Q: Which surface of the target does this nanobody cover? The target is a NifU-like domain protein from Pseudonocardiaceae.

Target sequence: MTIDHTALEGLRAGLEADDYSMEVTEAGDRLEIRISAGPDACADCLVPKDMMRSVLHSALGVPEEQIDINYPDETLEPGGR

Starting nanobody: EVQLAESGGGLVEPGGSLRLSCAASGRIASIDVMGWGRQAPGKQRELVATIDSGGSTGYVDSVKGRFTISRDNAKNTVYLQMNSLKPEDTAVYYCNAPLWDEDGNFLNSWGQGTQVTVSS

Computed backbone of the complex, before any changes:
């Protein structure tokens, strides 16, 4: 698939300003997003997963059902699925 | 260069109502989704309600049927109508609007919060 790398760079930069890193993996028609928290990241400040999925859909044009998001606190925050 | 301004919190008796507002201002290109979170004393912040630019909404189960989220896209403003308030709703309520600024940068902003207290 073809995705807008300019939008991805903007998103990455915004997350990095809050000490989060983003890894993007394209697997066929699926987009896999892994967000990792750095040592100075504010645990309560990350965009809620449901809202981030909407952001990614709007920015990249990828259907939400084709986007997989993994947050750093996923084992402790079940409401994001 | 983006600011979120919440208002509408206060002290109310159980069963009462409050309406929260949050306006996003600054050099904003687009806001796809807006939402409200809340943080009760000693607890982690939880997402309460969301609304996208097309008006599609989501709610946490504990507020369904009592809270209604809405937005005015022309004003970049989101509202939370809270009815049938319970002591368990006592929290600081925060506005969240992840957005793109006019330079193409992604900005994740939370407001400073507005206190809602439900007490008999």
């Amino acid at each position: 698939m073809t995705i807008d790398h300019t939008a991805l760079e903007g998103l990455r930069a915004g997350l990095e300003a809050d000490d989060y890193s983003m890894e993007v993996t394209e697997a066929g028609d699926r987009l896999e997003i892994r967000i990792s928290a750095g040592p100075d990241a504010c645990a309560d400040c990350l965009v809620p997963k449901d809202m981030m999925r909407s952001v990614l859909h709007s920015a990249l044009g990828v259907p939400e059902e084709q986007i997989d998001i993994n947050y750093p606190d996923e084992t402790l925050e079940p409401g994001g699925r | 260069e983006v600011q979120l301004a919440e208002s509408g919190g206060g002290l109310v008796e159980p069963g009462g109502s409050l309406r929260l507002s949050c306006a996003a201002s600054g050099r904003i290109a687009s806001i796809d989704v807006m939402g409200w979170g809340r943080q009760a004393p000693g607890k982690q912040r939880e997402l309460v309600a969301t609304i996208d630019s097309g008006g599609s909404t989501g709610y946490v189960d504990s507020v369904k049927g009592r809270f209604t989220i809405s937005r005015d896209n022309a004003k970049n403003t989101v509202y939370l109508q809270m009815n049938s308030l319970k002591p368990e709703d006592t929290a600081v309520y925060y506005c969240n609007a992840p957005l793109w600024d006019e330079d193409g940068n992604f900005l994740n902003s939370w407001g400073q919060g507005t206190q809602v207290t439900v007490s008999s």

A: It covers two helices, including Leu11, Met51 and Val55, and the loop around Cys45 and Val47. Numbering is sequential along each chain, not by an antibody scheme. All structures and binding effects here are predicted rather than measured.

Q: How does p.Asp32Ile + p.Gly35Arg fare? In CDR1, Asp32 hydrogen-bonds to target Ser58, and Gly35 grazes target Met51.

A: Predicted binding is greatly reduced, and no reliable pose emerges. Isoleucine cannot make that bond and arginine may crowd the interface, but their effects are inseparable.

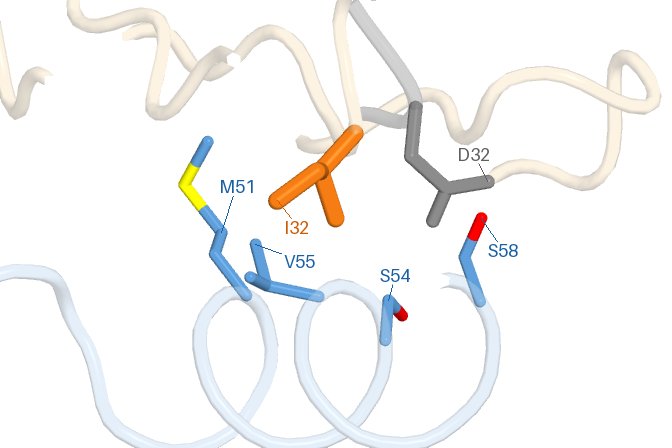
Position 32 with p.Asp32Ile (old side chain gray, new orange), overlaid on the earlier pose near target Ser58 (blue). Each close-up shows one of several predicted models, with close polar atoms joined by dashes; a bond that most other predictions lack is treated as absent in the text.

Q: And p.Asp32Ser + p.Pro98Leu? Asp32 bonds to target Ser58, while CDR3's Pro98 rests on target Val47, Met51 and Val55.

A: A large predicted gain makes this the running best. Ser32 brushes Val55 and Leu98 packs against Val47. Binder Asp52 now meets target Met51, and binder Asn108 hydrogen-bonds to target Asp18. Leucine may let the loop settle better, though this variant isolates neither replacement.

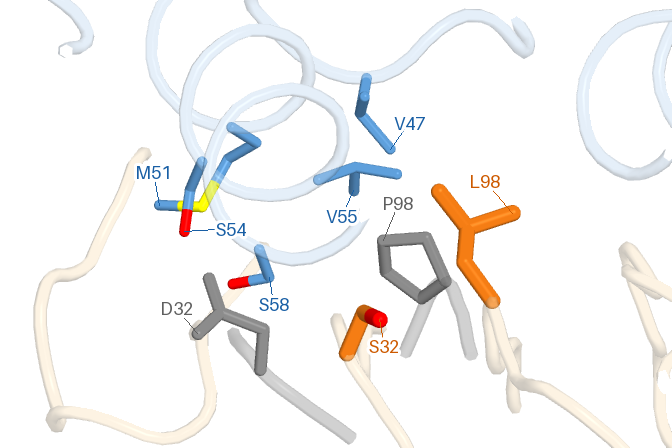
Replacements p.Asp32Ser + p.Pro98Leu beside target Val47, Met51 and Val55.

Q: What about p.Ile51Val + p.Thr57Lys? Both CDR2 residues only skim target Met51.

A: Predicted affinity rises, and both are carried forward. Their contacts remain marginal and do not explain the gain.

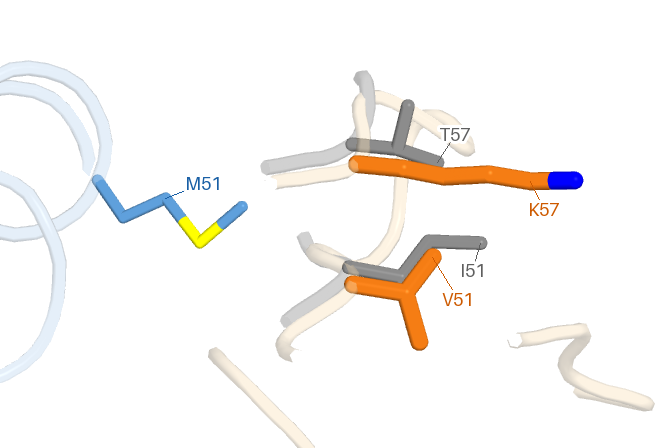
Replacements p.Ile51Val + p.Thr57Lys near target Met51.

Q: Binder Val33 presses on target Met51, which Ser56 in CDR2 grazes. What does p.Val33Thr + p.Ser56Thr do?

A: It ranks far worse, without a dependable pose. A hydroxyl at 33 may suit methionine poorly, although Thr56 could also contribute.

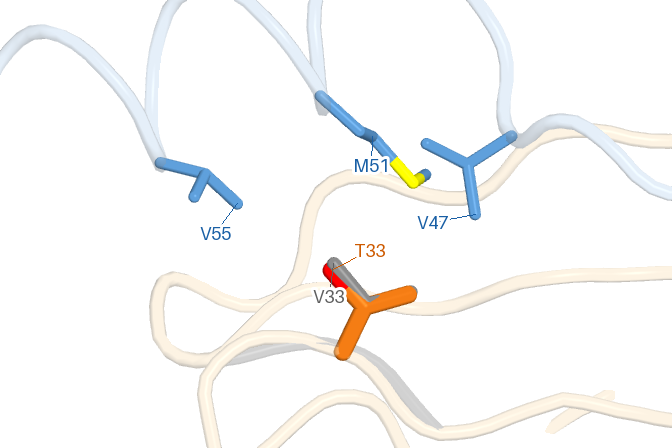
Replacement p.Val33Thr on the earlier pose, with target Val47, Met51 and Val55.

Q: And p.Val51Pro, at a binder position that hardly reaches target Met51?

A: Predicted affinity falls sharply, and the pose is uncertain. Proline lacks a backbone amide hydrogen and may distort the strand supporting CDR2.

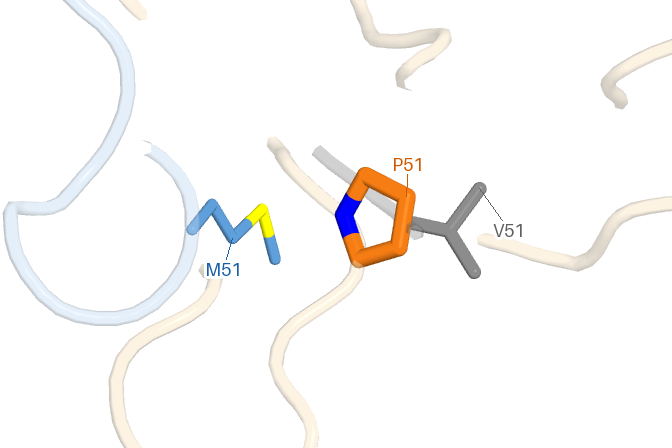
Replacement p.Val51Pro on the earlier pose, near target Met51.

Q: How about p.Asp52Phe + p.Trp100Leu? Asp52 lies against target Met51, and CDR3's Trp100 against target Gly10 and Leu11.

A: The predicted loss is large, with no trustworthy pose. Phenylalanine may be too bulky, or leucine too small to cover the helix.

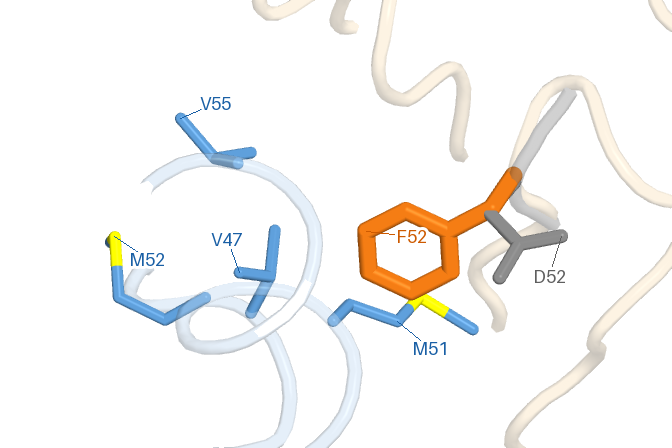
Replacement p.Asp52Phe on the earlier pose, with target Val47, Met51, Met52 and Val55.

Q: What of p.Val51Ile + p.Trp100Phe? Binder Val51 skims target Met51, and Trp100 covers target Gly10 and Leu11.

A: Predicted binding is reduced. Ile51 stays marginal. Phe100 meets target Leu11, Val55 and Ala59 but leaves Gly10, and binder Phe106 picks up target Gly14. The smaller ring may cover the first helix less well.

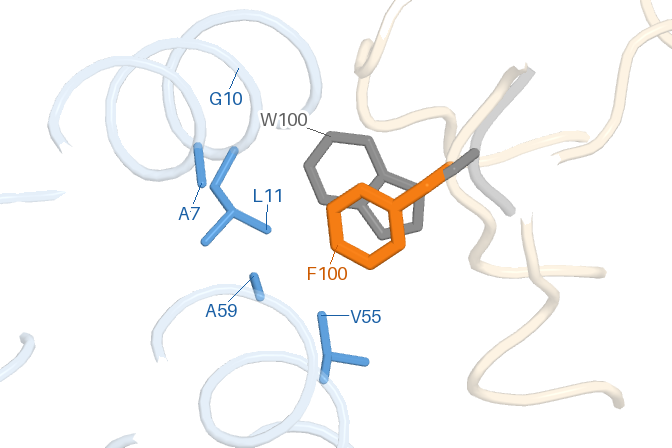
Replacement p.Trp100Phe among target Ala7, Gly10, Leu11, Val55 and Ala59.

Q: And p.Val51Ile alone, from the same light contact with target Met51?

A: Predicted binding is essentially unchanged, so valine stays. Ile51 still grazes Met51, and binder Asp52 adds a hydrogen bond to target Ser54. This points to Phe100 for the preceding loss, and suggests Lys57 supplied the earlier gain.

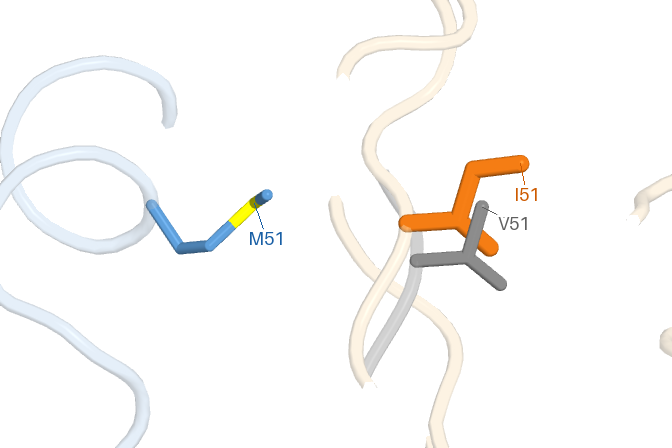
Replacement p.Val51Ile near target Met51.

Q: Binder Ser32 just brushes target Val55. What follows from p.Ser32Gly?

A: It is predicted to diminish binding greatly. Gly32 still brushes Val55, while binder Trp100 trades target Gly10 for Ala59. Glycine may loosen CDR1 and unsettle neighboring CDR3.

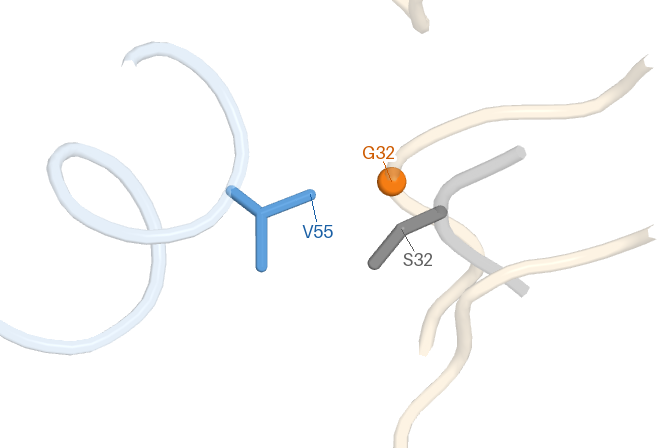
Replacement p.Ser32Gly beside target Val55.

Q: What about p.Val33Tyr + p.Asn108Tyr? Val33 sits on target Met51, and CDR3's Asn108 bonds to target Asp18.

A: This variant ranks much worse and yields no reliable pose. Either ring could be too large for its site, and the asparagine's bond is forfeited.

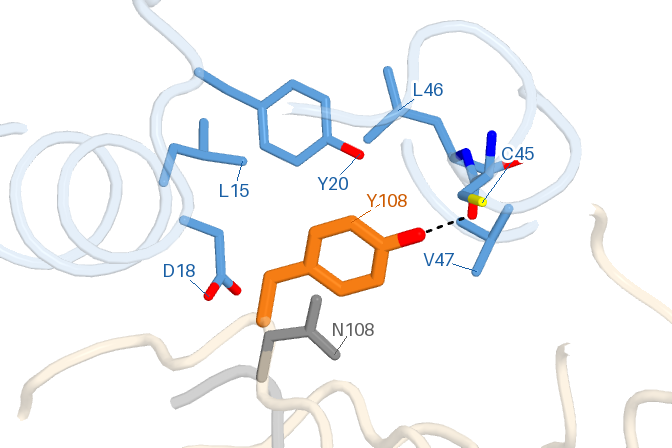
Replacement p.Asn108Tyr with target Asp18, Tyr20, Cys45 and Val47.

Q: And p.Val51Thr, where the binder's valine skims target Met51?

A: Predicted affinity holds about level, and the running best stands. Threonine makes the same faint contact. Like valine and isoleucine, it is beta-branched, which probably suits the strand.

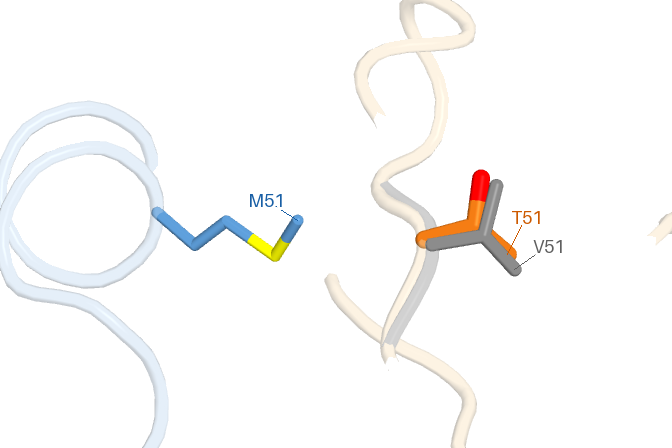
Replacement p.Val51Thr near target Met51.

Q: What does p.Ser32Asp do, given serine's faint contact with target Val55?

A: Predicted binding is improved, giving a new running best. The restored aspartate packs against Val55 without regaining its bond to target Ser58. It may steady CDR1 better than serine or glycine. This also suggests that Leu98 drove the earlier large gain.

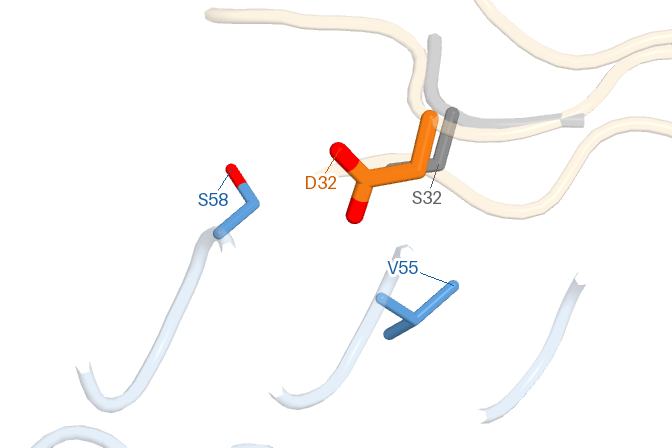
Replacement p.Ser32Asp beside target Val55 and Ser58.

Q: How does p.Trp100Val + p.Phe106Met fare? In CDR3, Trp100 now covers target Ala7, Gly10 and Leu11, and Phe106 touches target Leu11 and Val55.

A: There is a heavy predicted loss, and the pose shifts. Val100 moves to target Ser58 and Ala59. Met106 lies between the helices, making backbone hydrogen bonds with target Ala7 and Leu11. Binder Asp32 bonds to target Ser54 and Ser58, and binder Arg45 forms a salt bridge with target Asp18, which loses Asn108. These additions apparently cannot compensate for the two rings.

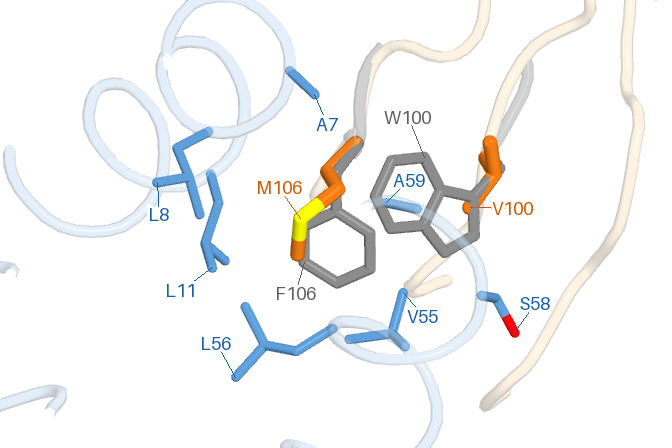
Replacements p.Trp100Val + p.Phe106Met near target Ala7, Leu11, Val55 and Ala59, with the old binder overlaid on the new pose.

Q: And p.Ser56Arg + p.Phe106Val? Ser56 grazes target Met51, while Phe106 spans target Leu11 and Val55.

A: Predicted affinity falls steeply, even though Arg56 forms a salt bridge with target Asp50. Val106 touches target Ala7 and bonds to Leu11's backbone but leaves Val55. Binder Trp100 abandons target Gly10 and Leu11 for Ser58. Losing the phenyl ring may displace the tryptophan, though Arg56 is not ruled out.

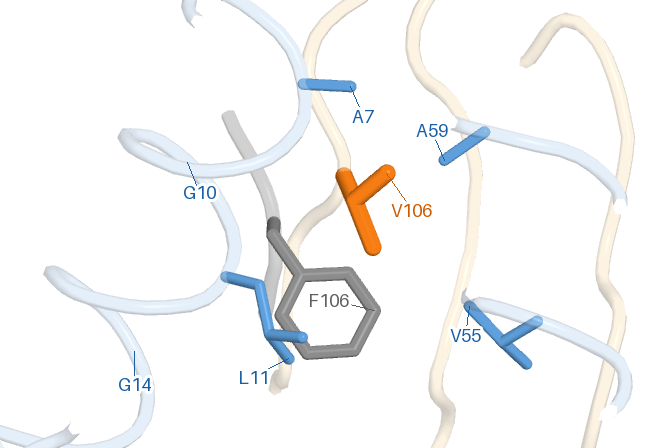
Replacement p.Phe106Val among target Ala7, Leu11 and Val55.

Q: What about p.Val33Glu + p.Lys57Asp? Val33 rests on target Met51, which Lys57 hardly touches.

A: Predicted binding is strongly reduced, leaving no credible pose. Burying a carboxylate against methionine could be costly, as could added negative charge near an acidic target.

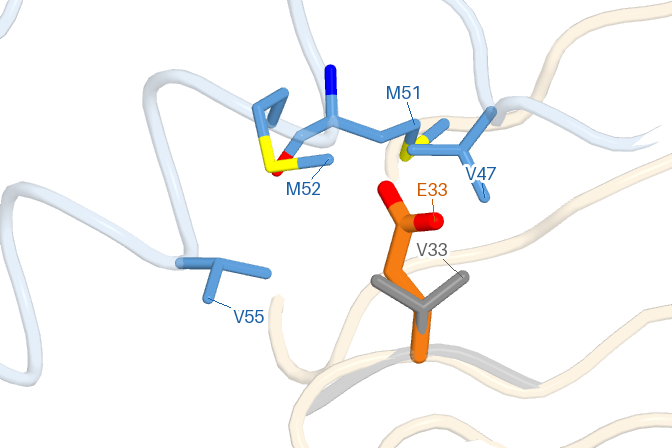
Replacement p.Val33Glu on the earlier pose, with target Val47, Met51, Met52 and Val55.

Q: And p.Ala29Ser, at a CDR1 position with no persistent target contact?

A: It ranks about the same and is not kept. Serine finds no lasting contact either, probably because it lies too far away.

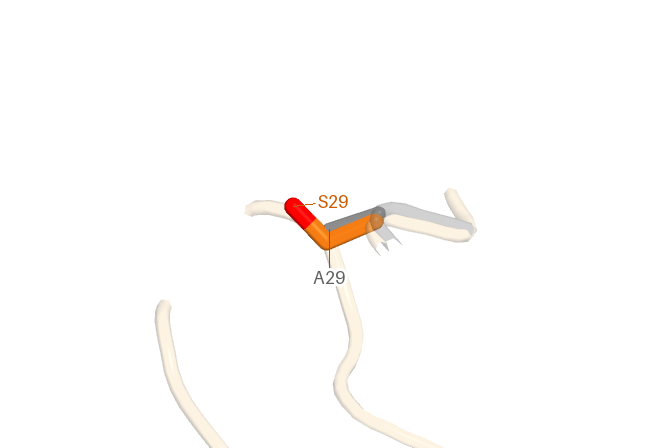
Replacement p.Ala29Ser, with no target residue near enough to draw.

Q: Which design is best overall?

A: The one carrying p.Ile51Val + p.Thr57Lys + p.Pro98Leu, with Asp32 restored. It ranks far better than the start, and its interface is predicted with confidence.

Final nanobody: EVQLAESGGGLVEPGGSLRLSCAASGRIASIDVMGWGRQAPGKQRELVATVDSGGSKGYVDSVKGRFTISRDNAKNTVYLQMNSLKPEDTAVYYCNALLWDEDGNFLNSWGQGTQVTVSS

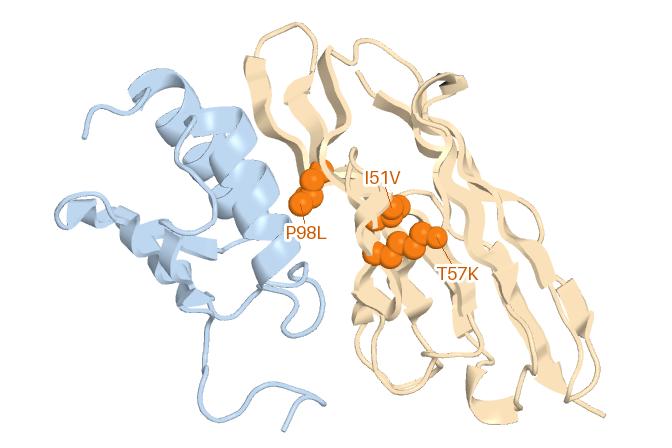
The final complex, with the target pale blue, the binder pale orange and side chains differing from the start as orange spheres.

Q: What does this target want from a binder?

A: The predictions favor hydrophobic coverage led by CDR3: Trp100 over target Ala7, Gly10 and Leu11, Phe106 across target Leu11 and Val55, and Leu98 on target Val47. Binder Val33, Thr50 and Asp52 surround target Met51, while framework Arg45, Leu47 and Trp110 hold the target's Cys45 loop. Binder Asn108 supplies a hydrogen bond to target Asp18.

On the binder, they favor aspartate at 32, a beta-branched residue at 51 and probably lysine at 57. They disfavor glycine at 32, proline at 51 and a smaller ring at 100. Shrinking Phe106 or making Val33 polar or bulky also looks risky, though the evidence comes only from paired replacements. New salt bridges do not rescue predicted binding in variants that give up the aromatic packing.